An arginine projects from a helix of the target, a GNAT family N-acetyltransferase, offering a nanobody both a positive charge and a long side chain to lie against. All structures and binding effects described here are computed, and none has been measured.

Target sequence: MMEILQGNNKFYVGNEASPDAEITFQPSGDAIVIDHTYTDPKLRGQGIAKQLVERAVDYAREHNLKIVPLCPYARVVMERDPEMQSLIK

Starting nanobody: EVQLVESGGGLVKPGGSLRLSCAASGFTFSDRYMAWFRQAPGKEREFVSAIYDEGKTVYADSVKGRFTISRDNAKNSLYLQMNSLRAEDTAVYYCAALLPGGYYFGYDGGAVWGQGTLVTVSS

Numbering is sequential along each chain and follows no antibody scheme. The arginine, target Arg75, meets binder Tyr33, Tyr52 and Glu54. In a nearby loop, target Leu70 sits among binder Tyr33, Phe37, Tyr52 and Leu98.

## Mutant 1: A35M and L98A

Binder Ala35 in CDR1 grazes target Leu70, and binder Leu98 in CDR3 rests against it. With A35M and L98A, predicted binding is far weaker than for the starting design, which is kept. No reliable pose emerges. The methionine may crowd the site or the alanine may leave a gap, but the effects cannot be separated.

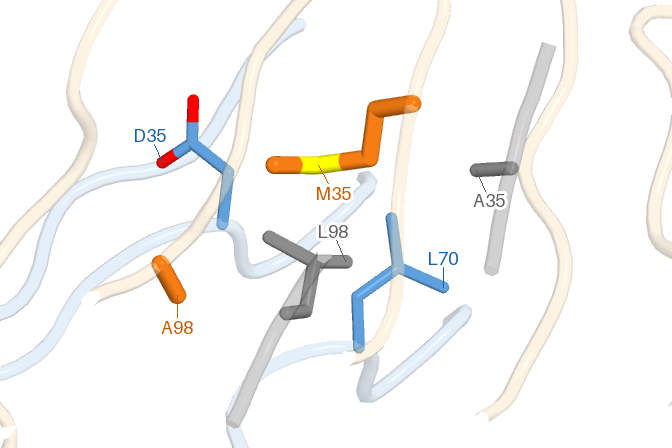
L98A and A35M near target Asp35 and Leu70, with old side chains gray, new ones orange and target residues blue. Dashes in these pictures mark polar contacts in a single prediction; the description keeps to bonds found in a majority of the models.

## Mutant 2: E54W

E54W replaces the CDR2 glutamate that forms a salt bridge with target Arg75. Predicted affinity falls sharply from the starting level, and the nanobody's placement becomes uncertain. Tryptophan can stack on arginine, but here it apparently cannot stand in for the charge pair.

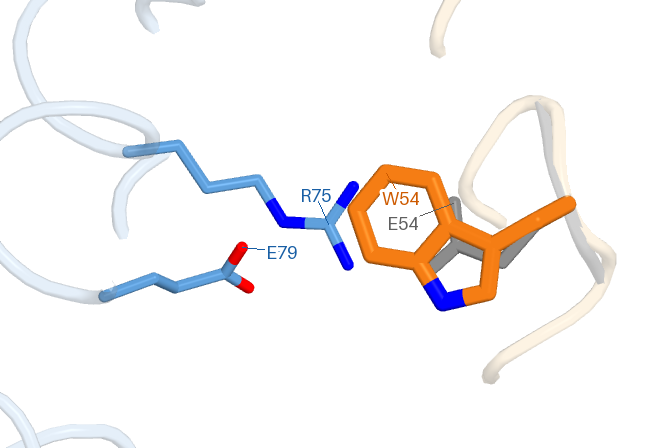
E54W laid onto the earlier pose, beside target Arg75 and Glu79.

## Mutant 3: K56D and Y107I

K56D reverses a positive CDR2 charge close to target Arg75, while Y107I changes a CDR3 residue with no lasting target contact. The pair is predicted to be severely damaging to the starting design. Relieving repulsion would ordinarily help, and without a dependable pose the contacts do not explain the result.

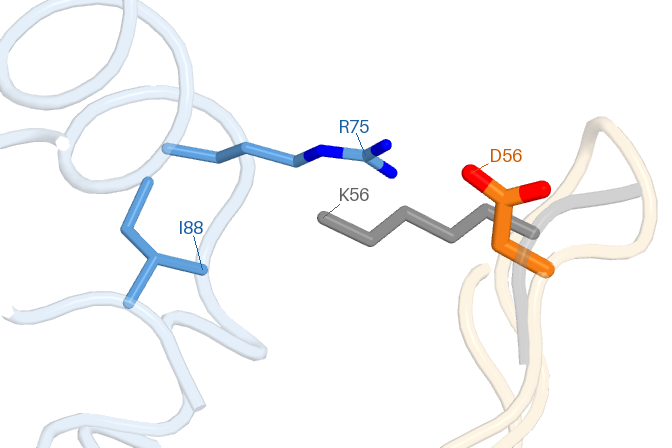
K56D near target Arg75 and Ile88.

## Mutant 4: E54Y

E54Y puts tyrosine in place of the binder glutamate paired with target Arg75. This mutant is expected to be a much weaker binder than the start, and it has no convincing bound arrangement. As with tryptophan, lost charge is a likely cause, though added bulk could also matter.

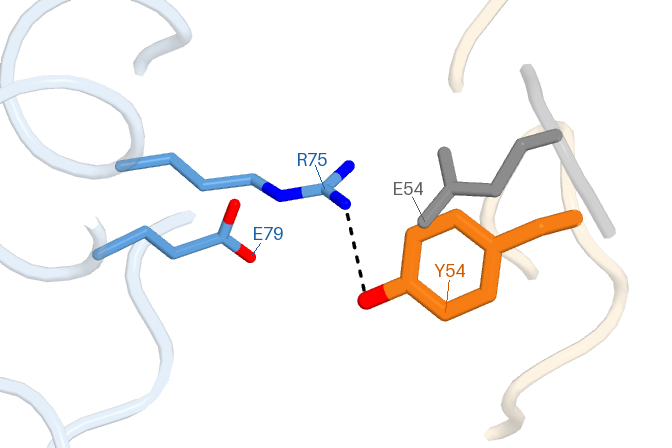
E54Y with target Arg75 and Glu79.

## Mutant 5: L98M and Y107K

In CDR3, L98M changes the leucine lying against target Leu70, and Y107K replaces a tyrosine with no steady partner. Predicted affinity rises, making this the best design so far, and both substitutions are carried forward.

Binder Met98 keeps the contact with target Leu70, binder Lys107 brushes target His36 and Tyr38, and the backbone of binder Gly109 gains a hydrogen bond to that histidine. The loop may settle more comfortably, but neither substitution can be credited alone.

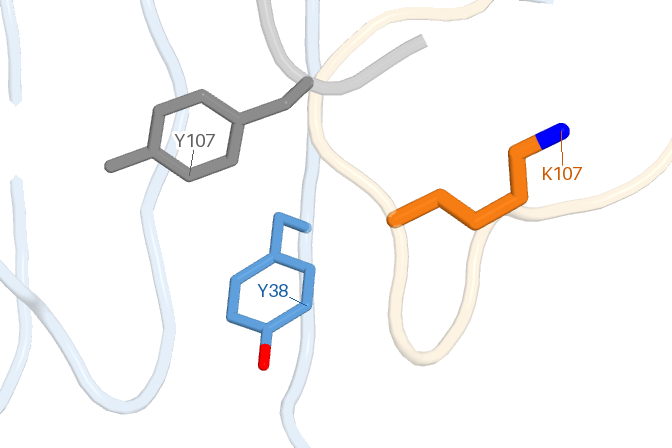
Y107K beside target Tyr38, with the old binder laid onto the new pose.

## Mutant 6: Y52P and D108A

Y52P replaces the CDR2 tyrosine that lies against target Leu70 and Arg75 and hydrogen-bonds to the backbone of target Pro69. D108A removes a negative CDR3 charge near target Glu22. Predicted binding is far weaker than for mutant 5, with no trustworthy pose. Proline removes the ring and constrains the backbone, either of which could hurt, though D108A may contribute.

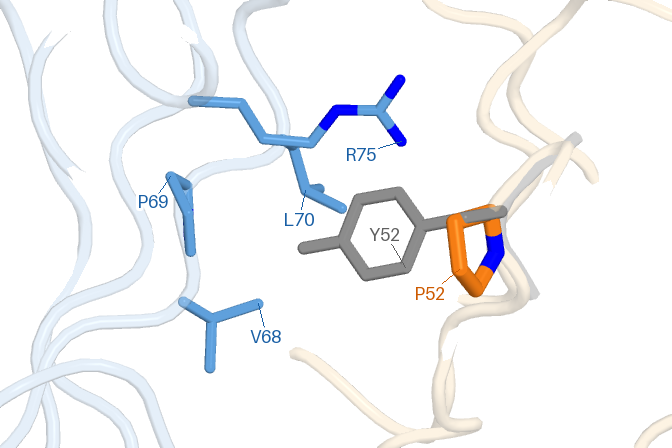
Y52P with target Val68, Pro69, Leu70 and Arg75.

## Mutant 7: Y52H and G106Y

Y52H swaps the tyrosine against target Leu70 and Arg75 for a smaller, more polar ring. G106Y enlarges a CDR3 glycine that skims target Tyr38, Thr39 and Pro41. Relative to mutant 5, predicted affinity falls steeply, and the complex cannot be modelled with confidence. Histidine may cover the leucine poorly, or the new tyrosine may lack room.

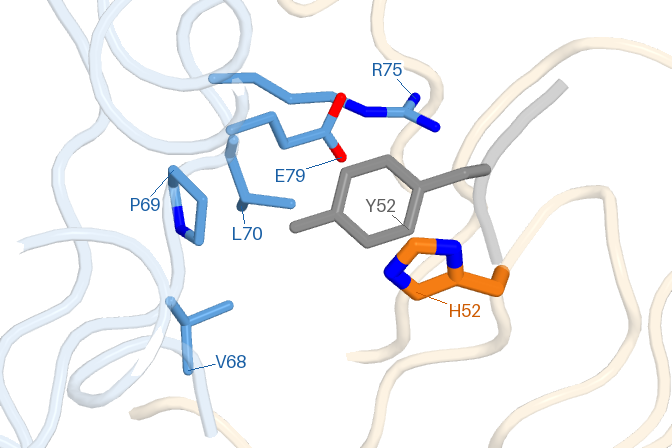
Y52H near target Pro69, Leu70, Arg75 and Glu79.

## Mutant 8: M98D and G106S

M98D puts an acid where the binder's methionine meets target Leu70, and G106S alters the glycine lightly touching target Tyr38, Thr39 and Pro41. Together they are predicted to be highly damaging to the best design so far.

Binder Asp98 still touches target Leu70 and forms a salt bridge with target Arg75, but the pose shifts. Binder Tyr33 trades its packing on target Pro72 and its hydrogen bond to the arginine for contacts with target Pro69 and Glu79. A charge beside leucine is plausibly costly, and a new salt bridge need not repay a rearranged interface. The serine's share is unknown.

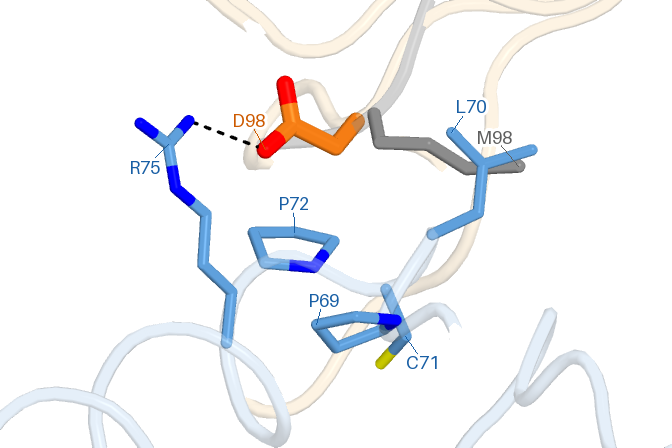
M98D with target Leu70, Pro72 and Arg75, the old binder laid onto the new pose.

## Mutant 9: Y52I and D108E

Y52I exchanges the ring against target Leu70 and Arg75 for a branched aliphatic chain, and D108E lengthens the binder acid near target Glu22. A much weaker binder than mutant 5 is expected, and no clear pose is found. Hydrophobicity alone may be insufficient at binder position 52, although the second substitution clouds that reading.

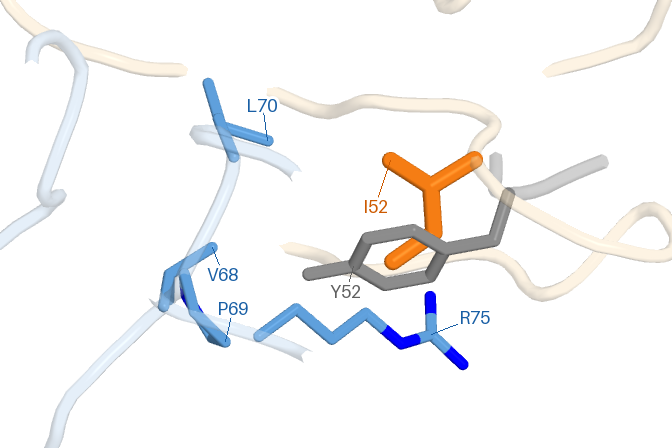
Y52I with target Val68, Pro69, Leu70 and Arg75.

## Mutant 10: Y52F and Y59F

Y52F and Y59F each remove a hydroxyl from CDR2. The first tyrosine hydrogen-bonds to the backbone of target Pro69, and the second just reaches target Lys89. The pair is predicted to be tolerated, with about equal binding, so mutant 5 stays.

Binder Phe52 still lies against target Leu70 and Arg75. Its hydrogen bond is gone, as is the one from binder Tyr33 to the arginine, while new ones link binder Phe47 to target Gln26 and binder Lys56 to target Lys89. The ring seems to matter more than the hydroxyl, though these new bonds may compensate.

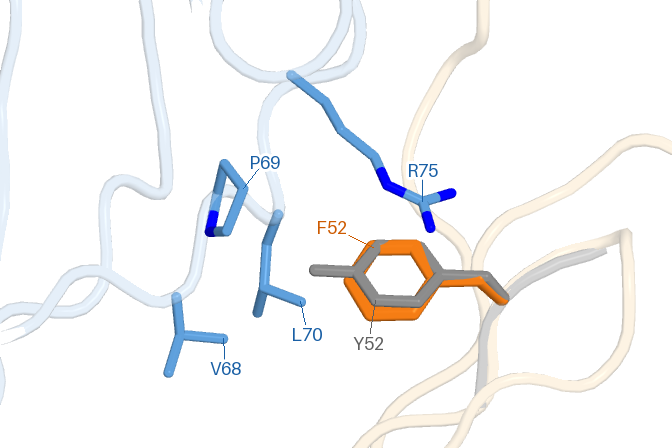
Y52F beside target Val68, Pro69, Leu70 and Arg75.

## Mutant 11: G102L

G102L adds a side chain to a CDR3 glycine whose backbone hydrogen-bonds to that of target Tyr73. Predicted binding is essentially unchanged from mutant 5, and the substitution is not kept. The leucine finds no steady partner and the bond disappears, suggesting that it contributes little.

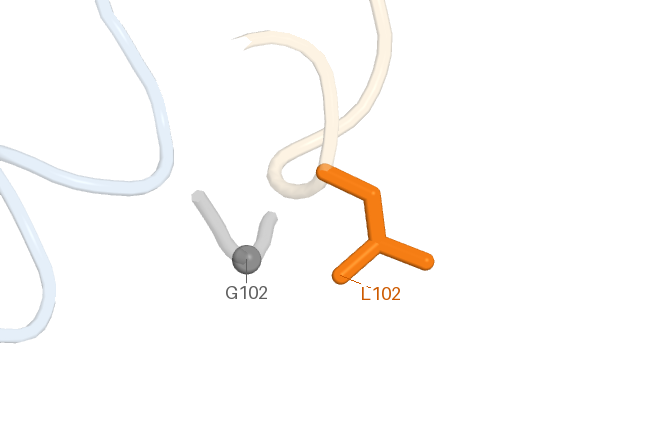
G102L with the old binder laid onto the new pose and no target residue close enough to draw.

## Mutant 12: M98V

M98V shortens the binder side chain resting on target Leu70. Predicted affinity holds about level, and methionine is retained. Valine keeps the contact, binder Tyr52 and Lys107 settle against target Pro69 and Tyr38 respectively, and the hydrogen bond to target His36 passes from binder Gly109 to Gly110. Position 98 appears to accept several hydrophobic shapes.

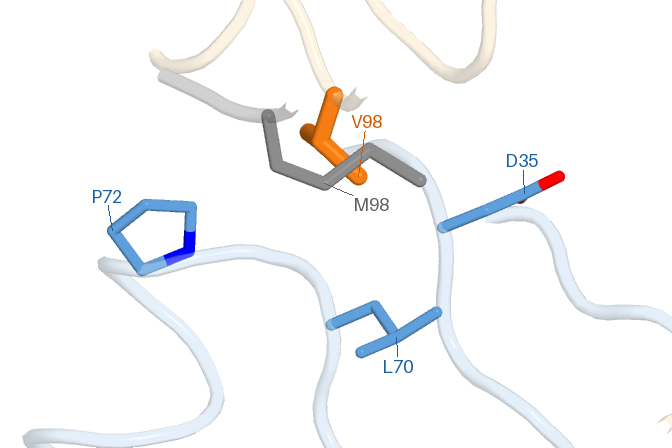
M98V near target Asp35, Leu70 and Pro72.

## Mutant 13: G102L and G109L

G102L and G109L replace CDR3 glycines whose backbones hydrogen-bond to target Tyr73 and His36, respectively. The mutant is expected to bind about as well as mutant 5, which remains in place. Neither leucine engages the target consistently, and a salt bridge from binder Asp53 to target Arg75 is lost. These polar contacts seem dispensable.

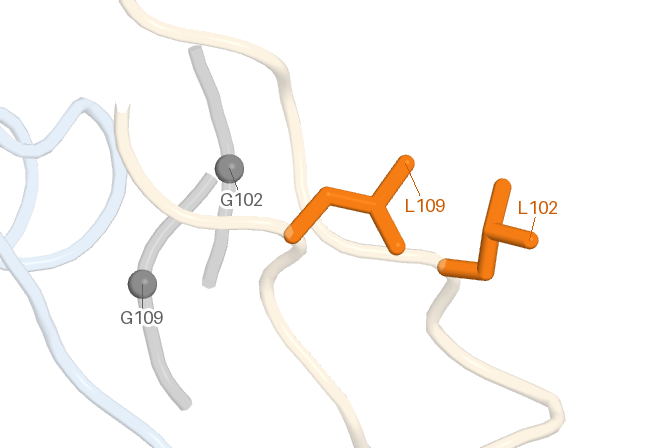
G102L and G109L with the old binder laid onto the new pose and no target residue within drawing range.

## Mutant 14: Y33P and L99A

Y33P removes the CDR1 tyrosine that spans target Leu70, Pro72 and Arg75 and hydrogen-bonds to the last. L99A trims a CDR3 leucine grazing target Pro72. Predicted binding is weaker than for mutant 5. Binder Pro33 only brushes target Leu70 and Pro72, while binder Ala99 keeps its marginal contact. Lost tyrosine packing is the likelier cause, though it is not isolated.

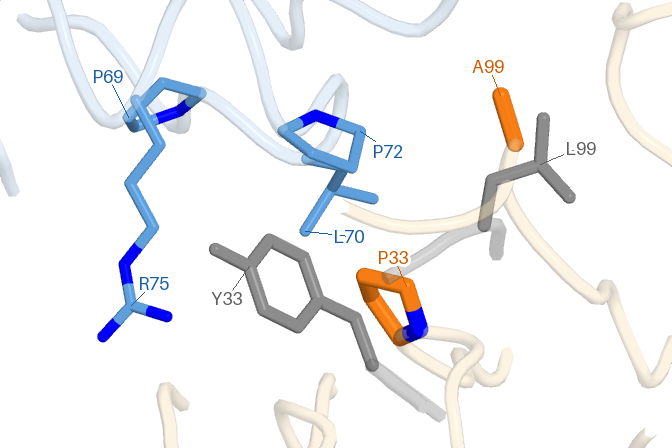
Y33P and L99A with target Pro69, Leu70, Pro72 and Arg75.

## Mutant 15: Y52I

Y52I, now alone, replaces the tyrosine contacting target Pro69, Leu70 and Arg75. Predicted affinity falls far below that of mutant 5, leaving no reliable pose. This substitution is thus sufficient for a large loss without D108E. Since phenylalanine is tolerated, the site probably needs a broad, flat ring.

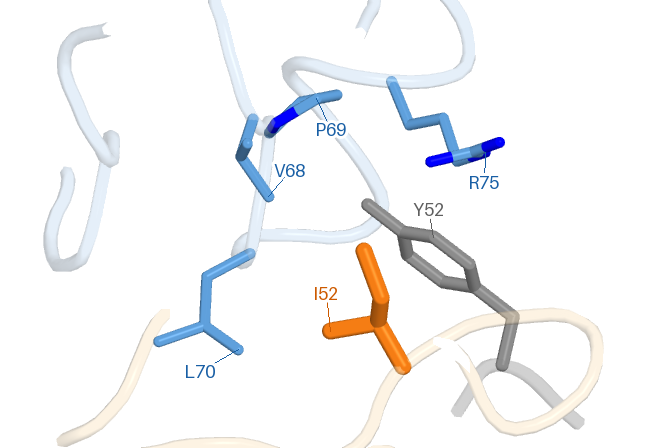
Y52I near target Val68, Pro69, Leu70 and Arg75.

## Mutant 16: Y33K and Y104G

Y33K puts lysine in place of the ring across target Leu70, Pro72 and Arg75. Y104G removes a CDR3 ring that, in the best design so far, rests on target Thr37. The combination is predicted to be very damaging, and its binding geometry is uncertain. Lysine may repel the arginine, but losing either ring could also be responsible.

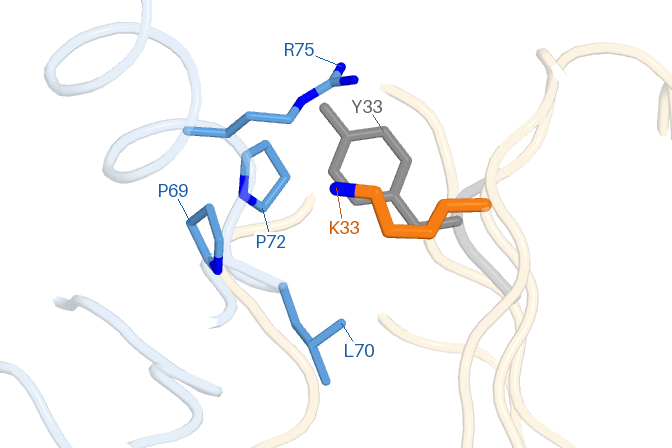
Y33K beside target Pro69, Leu70, Pro72 and Arg75.

## Mutant 17: G101W

G101W places tryptophan at a CDR3 glycine in faint contact with target Pro72. Predicted binding is stronger than for mutant 5, and this becomes the best design so far.

Binder Trp101 lies against target Pro72 and Val76. The backbones of binder Phe47 and Gly110 gain hydrogen bonds to target Gln26 and His36 respectively, although that phenylalanine leaves target Val68. The indole probably helps by covering a nonpolar patch of helix that glycine leaves open.

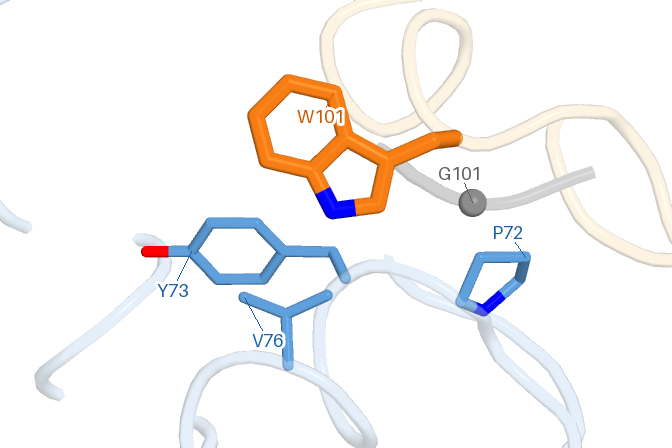
G101W with target Pro72, Tyr73 and Val76.

## Mutant 18: Y52D

Y52D introduces an acid where the binder's tyrosine lies against target Pro69, Leu70 and Arg75. Compared with mutant 17, it is expected to be a far weaker binder. Binder Asp52 forms a salt bridge with target Arg75, but the ring's packing vanishes, and binder Tyr33 and Glu54 lose their hydrogen bond and salt bridge to that arginine. The new pairing seems to displace existing partners while uncovering nonpolar surface.

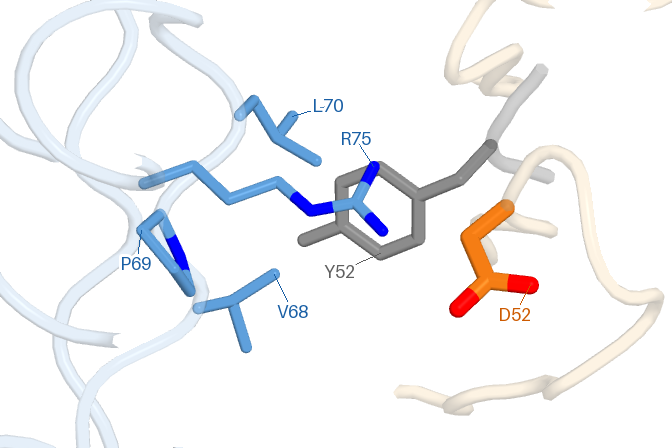
Y52D with target Val68, Pro69, Leu70 and Arg75.

## The resulting design

Mutant 17 is the best overall, carrying L98M, G101W and Y107K. Its interface is modelled with confidence, and its predicted binding is far stronger than that of the start.

Final sequence: EVQLVESGGGLVKPGGSLRLSCAASGFTFSDRYMAWFRQAPGKEREFVSAIYDEGKTVYADSVKGRFTISRDNAKNSLYLQMNSLRAEDTAVYYCAAMLPWGYYFGKDGGAVWGQGTLVTVSS

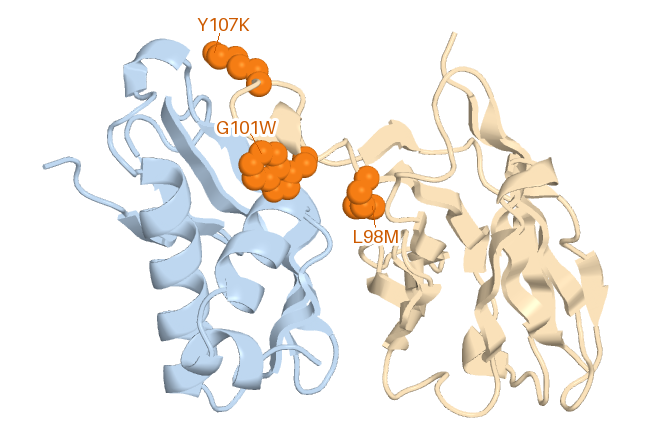
The whole final complex, target pale blue and binder pale orange, with L98M, G101W and Y107K as orange spheres.

## What this target wants

The predictions favor aromatic cover over target Leu70 and Arg75, with tyrosine at binder position 33 and tyrosine or phenylalanine at 52, alongside glutamate at 54 to pair with the arginine. In CDR3, they favor a hydrophobic residue such as methionine or valine at 98, and tryptophan at 101 over target Pro72 and Val76. Binder Lys107 rests on target Tyr38, though its separate value is untested. Also untested are the flanking contacts of binder Phe37, Phe47 and Val58, and the salt bridge from binder Asp61 to target Lys89.

Leucine at binder positions 102 and 109 brings no predicted gain. The predictions argue against replacing the ring at 52 with a branched or acidic chain, or the acid at 54 with an aromatic. Less directly, paired substitutions caution against proline or lysine at 33, proline or histidine at 52, and alanine or aspartate at 98. Every mutant that adds an acid near target Arg75 has much weaker predicted binding, so the favored course is to preserve that arginine's packing and its glutamate partner while covering the nonpolar surface beside it.